# An antibody Fv against a Dyella CdiI protein

A tryptophan in a loop was the most distinctive residue of the site, which also held a phenylalanine, a pair of helical glycines and a run of acidic side chains. The target was a CdiI immunity protein domain-containing protein from Dyella, possibly a single domain of it. All structures and binding outcomes here came from computational prediction, and none was measured at the bench.

Target sequence: MGRLDQFFGGYFHQDWSEDDSSWQAVVWRYRADGMGAEAGLVAEEIVQLINRNPDDDSLAAKLNQLGCFYWPGAKDLYRAWLFEVADALR

Starting Fv: VH: QVQLVQSGAEVAKPGTSVKLSCKASGYTFPNGRTQWVKQRPGQGLEWIGTIRLSDGKTGYAQKFQGKATLTADKSSKTVYMHLSSLASEDSAVYYCARNAFQGGRYYYYWGQGTSVTVSS VL: DIVMTQSHLSMSTSLGDPVSITCKASQDISNRLAWYQQKPGQSPRRLIYSASNRDIGVPDRFTGSGAGTDFTFTISSVQAEDLAVYYCQQHNQRPKTFGGGTKLEIK

Here is the predicted structure of the unmutated complex.
Amino acid sequence: MGRLDQFFGGYFHQDWSEDDSSWQAVVWRYRADGMGAEAGLVAEEIVQLINRNPDDDSLAAKLNQLGCFYWPGAKDLYRAWLFEVADALR
Amino acid sequence: QVQLVQSGAEVAKPGTSVKLSCKASGYTFPNGRTQWVKQRPGQGLEWIGTIRLSDGKTGYAQKFQGKATLTADKSSKTVYMHLSSLASEDSAVYYCARNAFQGGRYYYYWGQGTSVTVSS
Amino acid sequence: DIVMTQSHLSMSTSLGDPVSITCKASQDISNRLAWYQQKPGQSPRRLIYSASNRDIGVPDRFTGSGAGTDFTFTISSVQAEDLAVYYCQQHNQRPKTFGGGTKLEIK
């Protein structure tokens, strides 16, 4: 299991919004659950994911494969969201 | 090989209680939730409630508050559902379902179901 | 509670024909809708999540569409093995309610 699978699949699962009111709250809880040591490495891998998927459809498809149920409202909003997540993890 | 294995069939008298189990094998996400679903013979699917394995936090459909109680044992990756004050309408198959990760892929699994029969 | 309505209890179709099953939510659920298939004597299987995403191993003849309150599940060319009851379920909020189910019968 990779770091992105554990982060997206574990914390942005189908029911994530039952337990957290925002994605920022999810990131806070990730760090609070003792994953703070991994957070910088996850942020680096998120930036690599963005760079390796230059079109919005491929980026969305990869996030779905990682088990991410966060929906920003459109596929072309994932890129900006992922930069914000990486920044919040640093 | 992630599997959700549910406890065996139950036959119980009215007014008694039963405790059903649902155990995951392989890797499961600690912050993921296990859902419980009821299906009476020849009827549709009915959502009972949810439990988070990591801390045992629950949620119930109002119809099942006081009827069903969900608990979790994090170390054995097992969740339990206790059904109280059994009546004929509690006769059903009960399923558990949750997310899982296997072979680099994200899955959503259902247990095989546990039949509960309440007989007078 | 969010009420999920599948207007048809059953539908009859011929092999190779398309079929569409509808599901209506009593309030806006964004794209947070799943479709399940339950074959006789089996546990349910999730086919579609987030309105339009196919699960792993689900044939591409199964598609989902819609957002907000109106959702459609389509089988583009019905096969014999598609005999089942199909349920929608919203995963927007608790309780994660199911539709009443639509039984697909093959003529």

Numbering is sequential along each chain and follows no antibody scheme. Binder residues are marked VH or VL, and unmarked residues belong to the target. Each variant was made from, and compared with, the best design so far, called the working design.

## VL CDR3 and VH CDR1

The VL R32S, VL K96R variant showed poorer predicted binding. VL Arg32 in CDR1 had only grazed Ser17, and serine made no lasting contact. VL Lys96 in CDR3 had formed salt bridges with Asp15 and Glu18 while resting against Glu18. Arginine kept the bridges but lost the packing, and VH Asn31 lost its hydrogen bond to Tyr11. The broader guanidinium group may have fitted less well, though either mutation could have been responsible. Neither was kept.

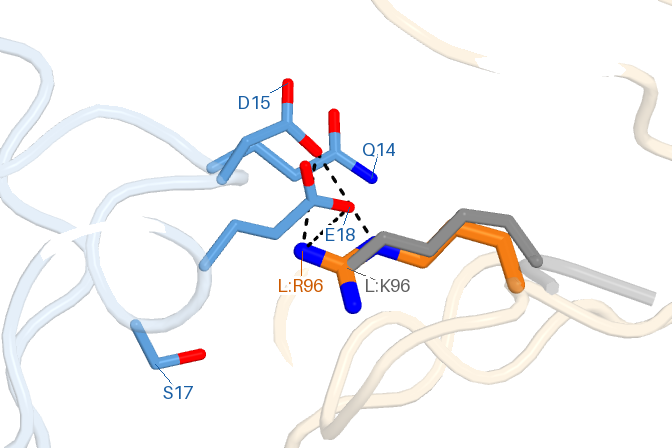
VL K96R beside target Gln14, Asp15, Ser17 and Glu18, with the old side chain gray, the new one orange and the target residues blue. Each close-up shows one of several predicted models, with close polar atoms joined by dashes; the text goes by what most predictions agree on, which may be fewer bonds.

Predicted affinity for VL H91T with VL R94K: a steep decline from the working design. In CDR3, VL His91 had lain against Gln14 and Phe69, while VL Arg94 had paired with Glu18 and Asp19. The variant could not be placed reliably on the target, so its contacts were unknown. Both replacements were shorter and may have fallen short of their partners. The starting design stayed.

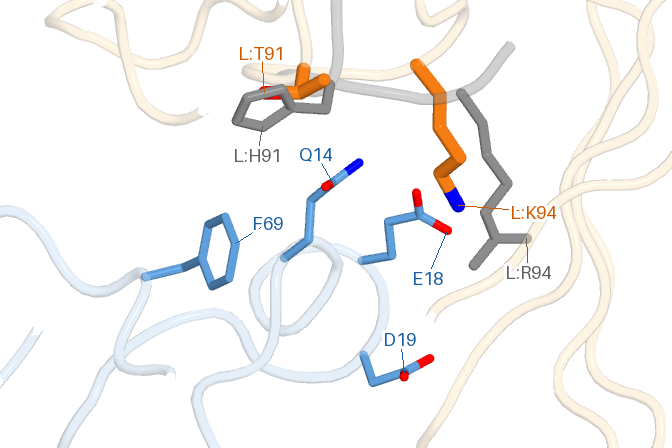
VL R94K and VL H91T with target Gln14, Glu18, Asp19 and Phe69.

For the VH N31F, VH Y106L variant, modelled binding deteriorated sharply. VH Asn31 in CDR1 had hydrogen-bonded to Tyr11, Arg29 and Asp33, with a backbone hydrogen bond to His13. VH Tyr106 in CDR3 had covered Gly67 and Phe69. No dependable complex emerged, and the pair was discarded. A phenyl ring cannot replace an amide's hydrogen bonds, a plausible cost, but the effects of the two mutations were not separated.

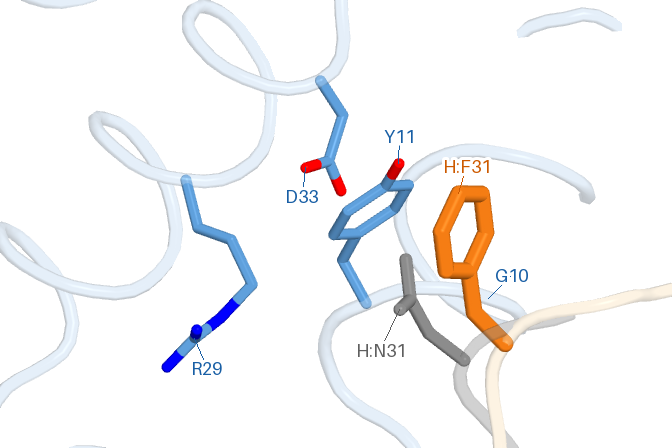
VH N31F among target Gly10, Tyr11, Arg29 and Asp33.

The VL N31D, VL K96R variant showed weaker computed binding. VL Asn31 in CDR1 had leaned on Trp71, a contact that aspartate lost, perhaps because a carboxylate prefers water to an indole ring. VL Arg96 again bridged Asp15 and Glu18 without the packing. The Fv also shifted: VH Tyr27 left Met1, VH Phe29 left Met1 and Gly9, and new VH contacts formed with Gly10, Arg29 and Asp33. The working design did not change.

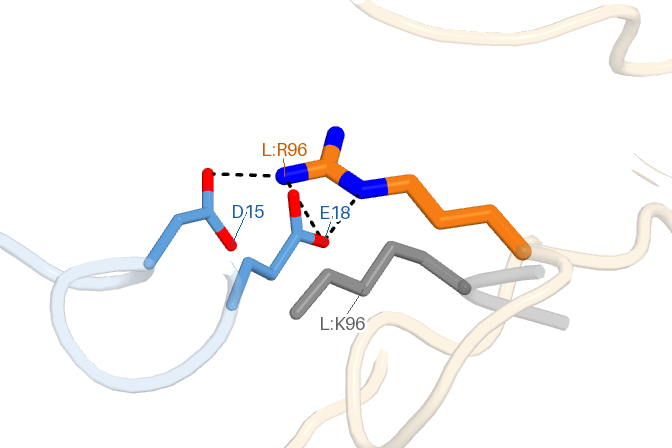
VL K96R with target Asp15 and Glu18.

## The Met1 and Phe69 patches and the acidic stretch

Predicted affinity for VH Y27F with VL Y49N: an improvement over the working design. VH Phe27 in CDR1 lay against Met1 as the tyrosine had, and framework residue VL Asn49 likewise kept the contact with Phe69. A less polar ring may have suited methionine, or a smaller neighbour may have given Phe69 room, but the unchanged contacts did not explain the gain. Both mutations were carried forward.

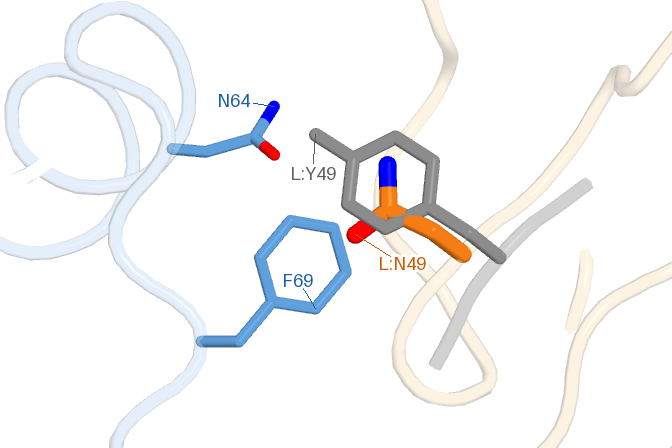
VL Y49N near target Asn64 and Phe69.

For the VH A100I, VL K96R variant, binding was predicted to deteriorate. Neither alanine nor isoleucine at VH 100 in CDR3 touched the target consistently. VL Arg96 this time kept both the salt bridges and the Glu18 packing. VH Phe27 and VH Phe29 came away from Met1, and the latter traded Gly9 for Tyr11. The pair was dropped. VL K96R had now appeared in three poorer variants, which cast suspicion on it, although it was never tested alone and lost Glu18 packing could not explain all three.

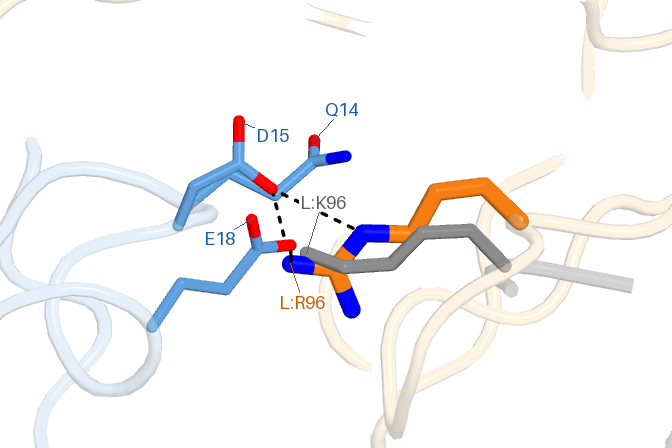
VL K96R alongside target Gln14, Asp15 and Glu18.

The VH F29Y, VH Q35N variant showed essentially unchanged predicted binding. In CDR1, VH Tyr29 covered Met1, Gly9 and Gly10 as phenylalanine had. Glycines leave a helix's backbone exposed, a surface that could suit either flat ring. VH Asn35 preserved the hydrogen bond to Asp15. Elsewhere, VH Lys57 gained a salt bridge to Asp19 and VH Asn99 a hydrogen bond to the Gly9 backbone, without evident net benefit. The mutations were not adopted.

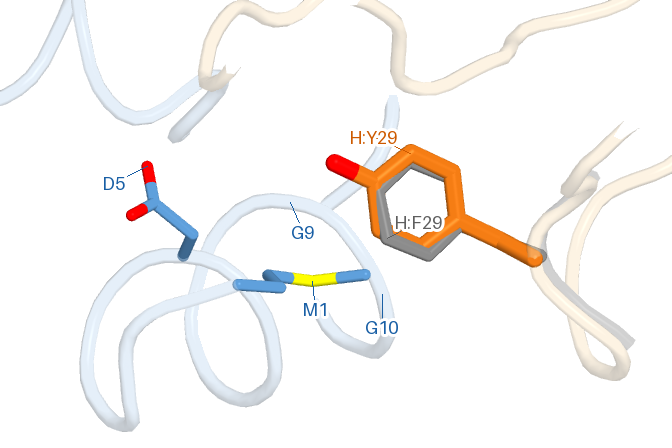
VH F29Y with target Met1, Asp5, Gly9 and Gly10.

Expected affinity for VH R33L with VH Y106R: far below the working design. VH Arg33 in CDR1 had formed salt bridges with Glu18 and Asp19, and VH Tyr106 had by now settled against Gly9 and Gly67. The variant gave no trustworthy pose and was set aside. Leucine offered the acids no polar partner, and arginine brought charge to an uncharged patch, so either could have hurt.

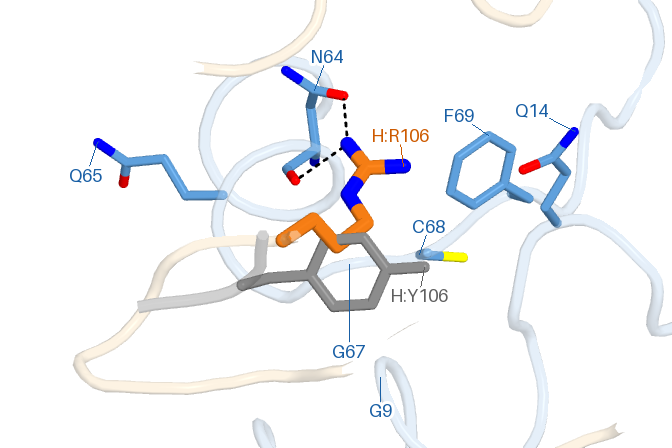
VH Y106R near target Gly9, Gln14, Gly67 and Phe69.

For the VH G32S, VH Y106L variant, modelled binding improved. VH Gly32 in CDR1 had scarcely reached His13, whereas serine packed against it. VH Leu106 only brushed Gly9, Gln65, Leu66 and Gly67, and VL Arg54 gained a backbone hydrogen bond with Asn64. Serine may have filled a small gap, though the credit belonged to the pair, and both joined the working design. Since leucine was tolerated here, VH N31F became the likelier cause of the earlier loss.

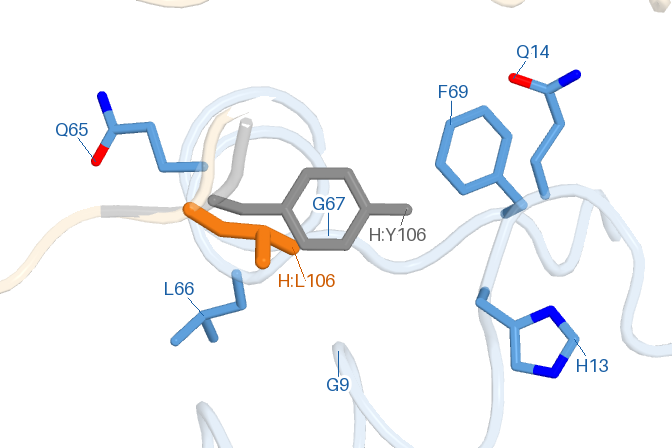
VH Y106L near target Gly9, Gln65, Leu66, Gly67 and Phe69.

## Around His13, Asp19 and Trp71

The VH S32G, VH R52S variant showed much poorer predicted binding. Returning to glycine loosened the His13 contact. In CDR2, VH Arg52 had packed and formed a salt bridge with Asp19, despite the like charge of nearby Arg29, and serine held no contact there. The salt bridge may have been worth more than the repulsion cost, although the reversion confounded that reading. Both mutations were rejected.

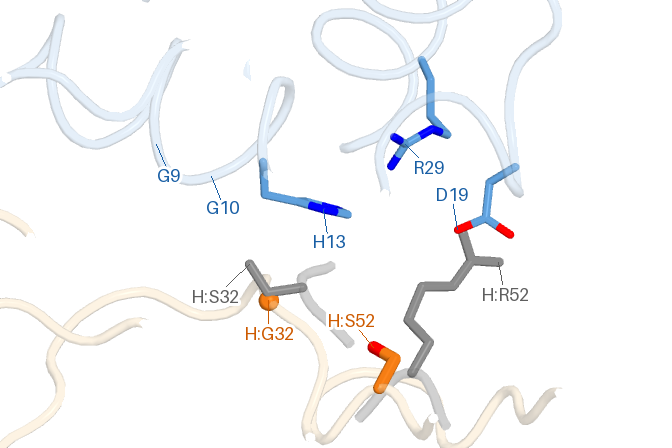
VH S32G and VH R52S with target Gly9, Gly10, His13, Asp19 and Arg29.

Computed affinity for VH S32D with VL N31D: a large decline from the working design. VH Asp32 merely skimmed Gly10 and His13, and VL Asp31 again let go of Trp71. VL Arg54 lost its bond with Asn64, while VH Phe29 reached Gln6 and VL Arg32 bonded to the Phe69 backbone. Neither new carboxylate found a salt bridge, and extra negative charge probably suited this acidic site poorly. Neither was retained.

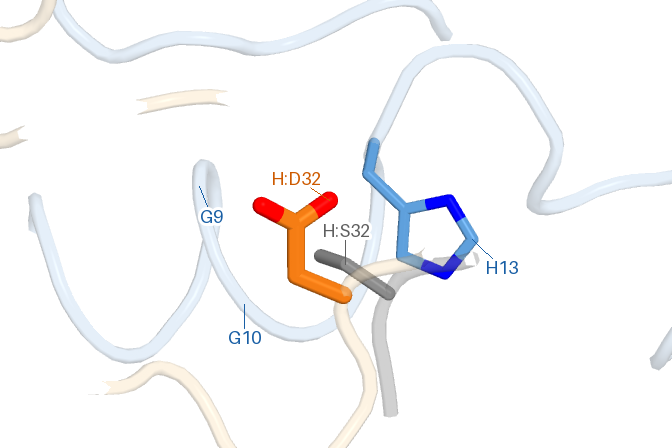
VH S32D beside target Gly9, Gly10 and His13.

For the VH R52E, VL N31W variant, binding was expected to deteriorate greatly. VL Trp31 kept the Trp71 contact and extended to Gly73, but VH Glu52 lost hold of Asp19. The VH Gln35 bond to Asp15 and the VL His91 contact with Phe69 also disappeared. Both variants lacking VH Arg52 had fared very badly, suggesting that its positive charge mattered, though neither isolated it. The working design stood.

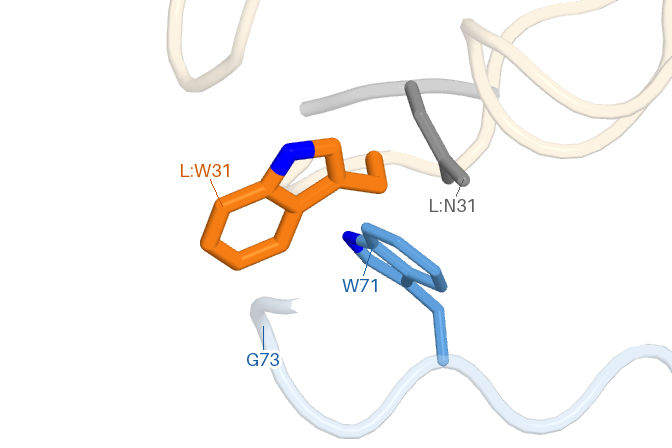
VL N31W with target Trp71 and Gly73.

## Asp5, Phe69 and the acids facing VH CDR1

The VH F101Y, VL N49Y variant showed poorer modelled binding. VH Tyr101 in CDR3 retained the packing on Met1 and Asp5 and added a hydrogen bond to Asp5. The restored VL Tyr49 stayed on Phe69 and bonded to the Asn64 backbone. Asn64 also gained a bond with VL Asn53 but lost the one with VL Arg54. These contacts did not account for the decline, although hydrogen bonds do not always repay the cost of taking a hydroxyl out of water. The pair was left behind.

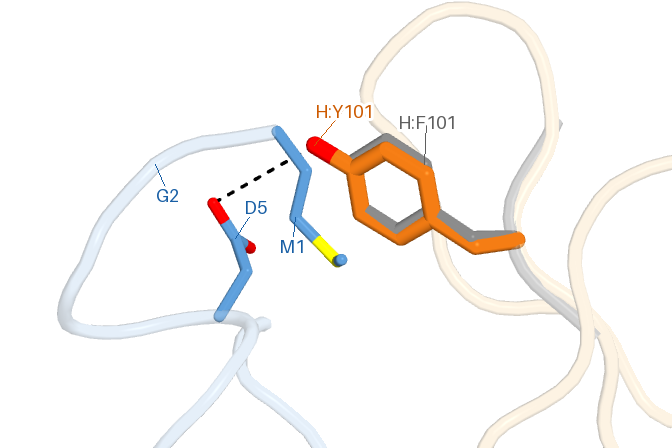
VH F101Y beside target Met1, Gly2 and Asp5.

Predicted affinity for VH R33H with VL N49T: a decline from the working design. VH Arg33 had rested on Asp15 and bridged Glu18 and Asp19, whereas histidine engaged only Asp19, through packing and a hydrogen bond. VL Thr49 still met Phe69. VH Pro30 gained Gly10, but VH Phe27 and VH Phe29 withdrew from Met1, and the latter from Gly9. That loosening may have contributed along with the narrower reach of histidine. Neither mutation was kept.

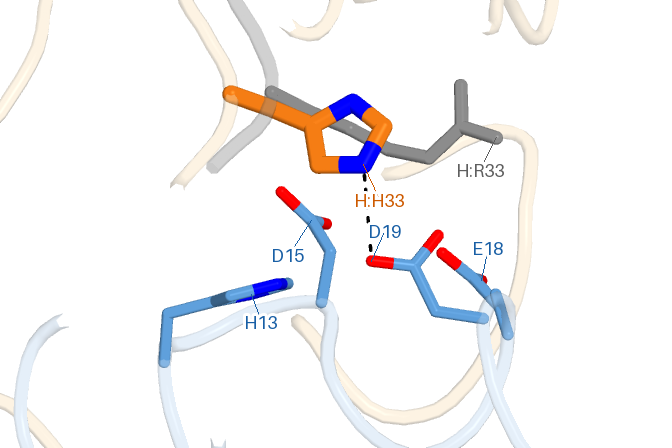
VH R33H with target His13, Asp15, Glu18 and Asp19.

For the VH R33Y, VH Q102E variant, predicted binding improved. VH Tyr33 gave up arginine's salt bridges but spread across His13, Asp15 and Asp19, hydrogen-bonding to the last. VH Lys57 gained a salt bridge to Asp19. VH Arg52 stopped packing on Asp19 but no longer sat close to Arg29, and VH Gln35 lost its bond to Asp15. VH 102 in CDR3 made no stable contact before or after. Tyrosine's broad packing was therefore the likelier source of the gain, though it was not isolated. Both mutations were kept.

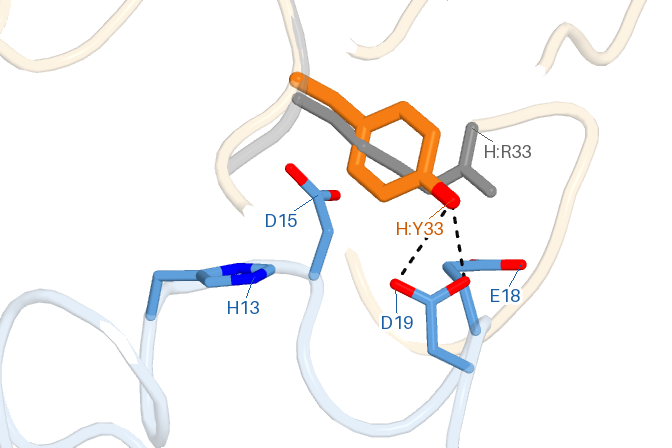
VH R33Y with target His13, Asp15, Glu18 and Asp19.

## The interface as a whole

That variant was the best overall and was predicted to bind far better than the start, with a confidently modelled interface. It carried VH Y27F, G32S, R33Y, Q102E and Y106L, together with VL Y49N.

Final Fv: VH: QVQLVQSGAEVAKPGTSVKLSCKASGFTFPNSYTQWVKQRPGQGLEWIGTIRLSDGKTGYAQKFQGKATLTADKSSKTVYMHLSSLASEDSAVYYCARNAFEGGRLYYYWGQGTSVTVSS VL: DIVMTQSHLSMSTSLGDPVSITCKASQDISNRLAWYQQKPGQSPRRLINSASNRDIGVPDRFTGSGAGTDFTFTISSVQAEDLAVYYCQQHNQRPKTFGGGTKLEIK

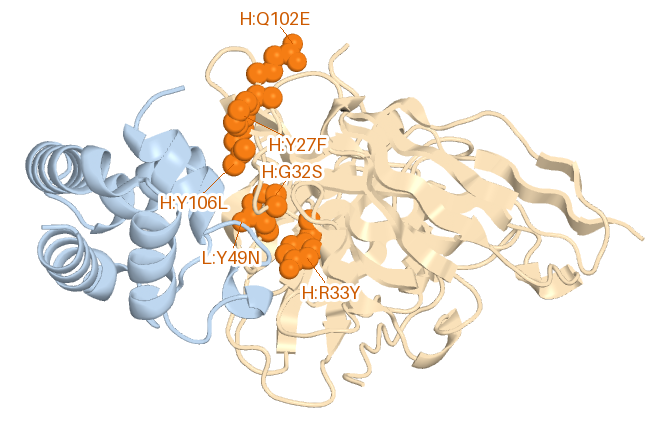
The final complex, with the target pale blue, the binder pale orange and the side chains that differ from the start as orange spheres.

The predictions favored positive side chains around the acidic stretch: VH Arg52 and VH Lys57 at Asp19, VL Arg94 at Glu18, and VL Lys96 at Asp15 and Glu18. Among these, VH 33 did best as a tyrosine that could both pack and hydrogen-bond. The surface formed by Met1, Asp5, Gly9 and Gly10 suited phenylalanines at VH 27, 29 and 101. Small, neutral polar residues were favored at VH 31 and 32 near His13, at VL 49 on Phe69 and at VL 31 on Trp71, with VL His91 spanning Gln14 and Phe69.

Because the mutations came in pairs, the cautions remain inferences. The predictions argued against replacing VH Arg52, shortening VL His91 and VL Arg94 together, and putting arginine at VL 96, aspartate at VH 32 or VL 31, or a bulky nonpolar ring at VH 31. They also disfavored leucine at VH 33 combined with arginine at VH 106, and gave no support to adding hydroxyls to the rings around Met1.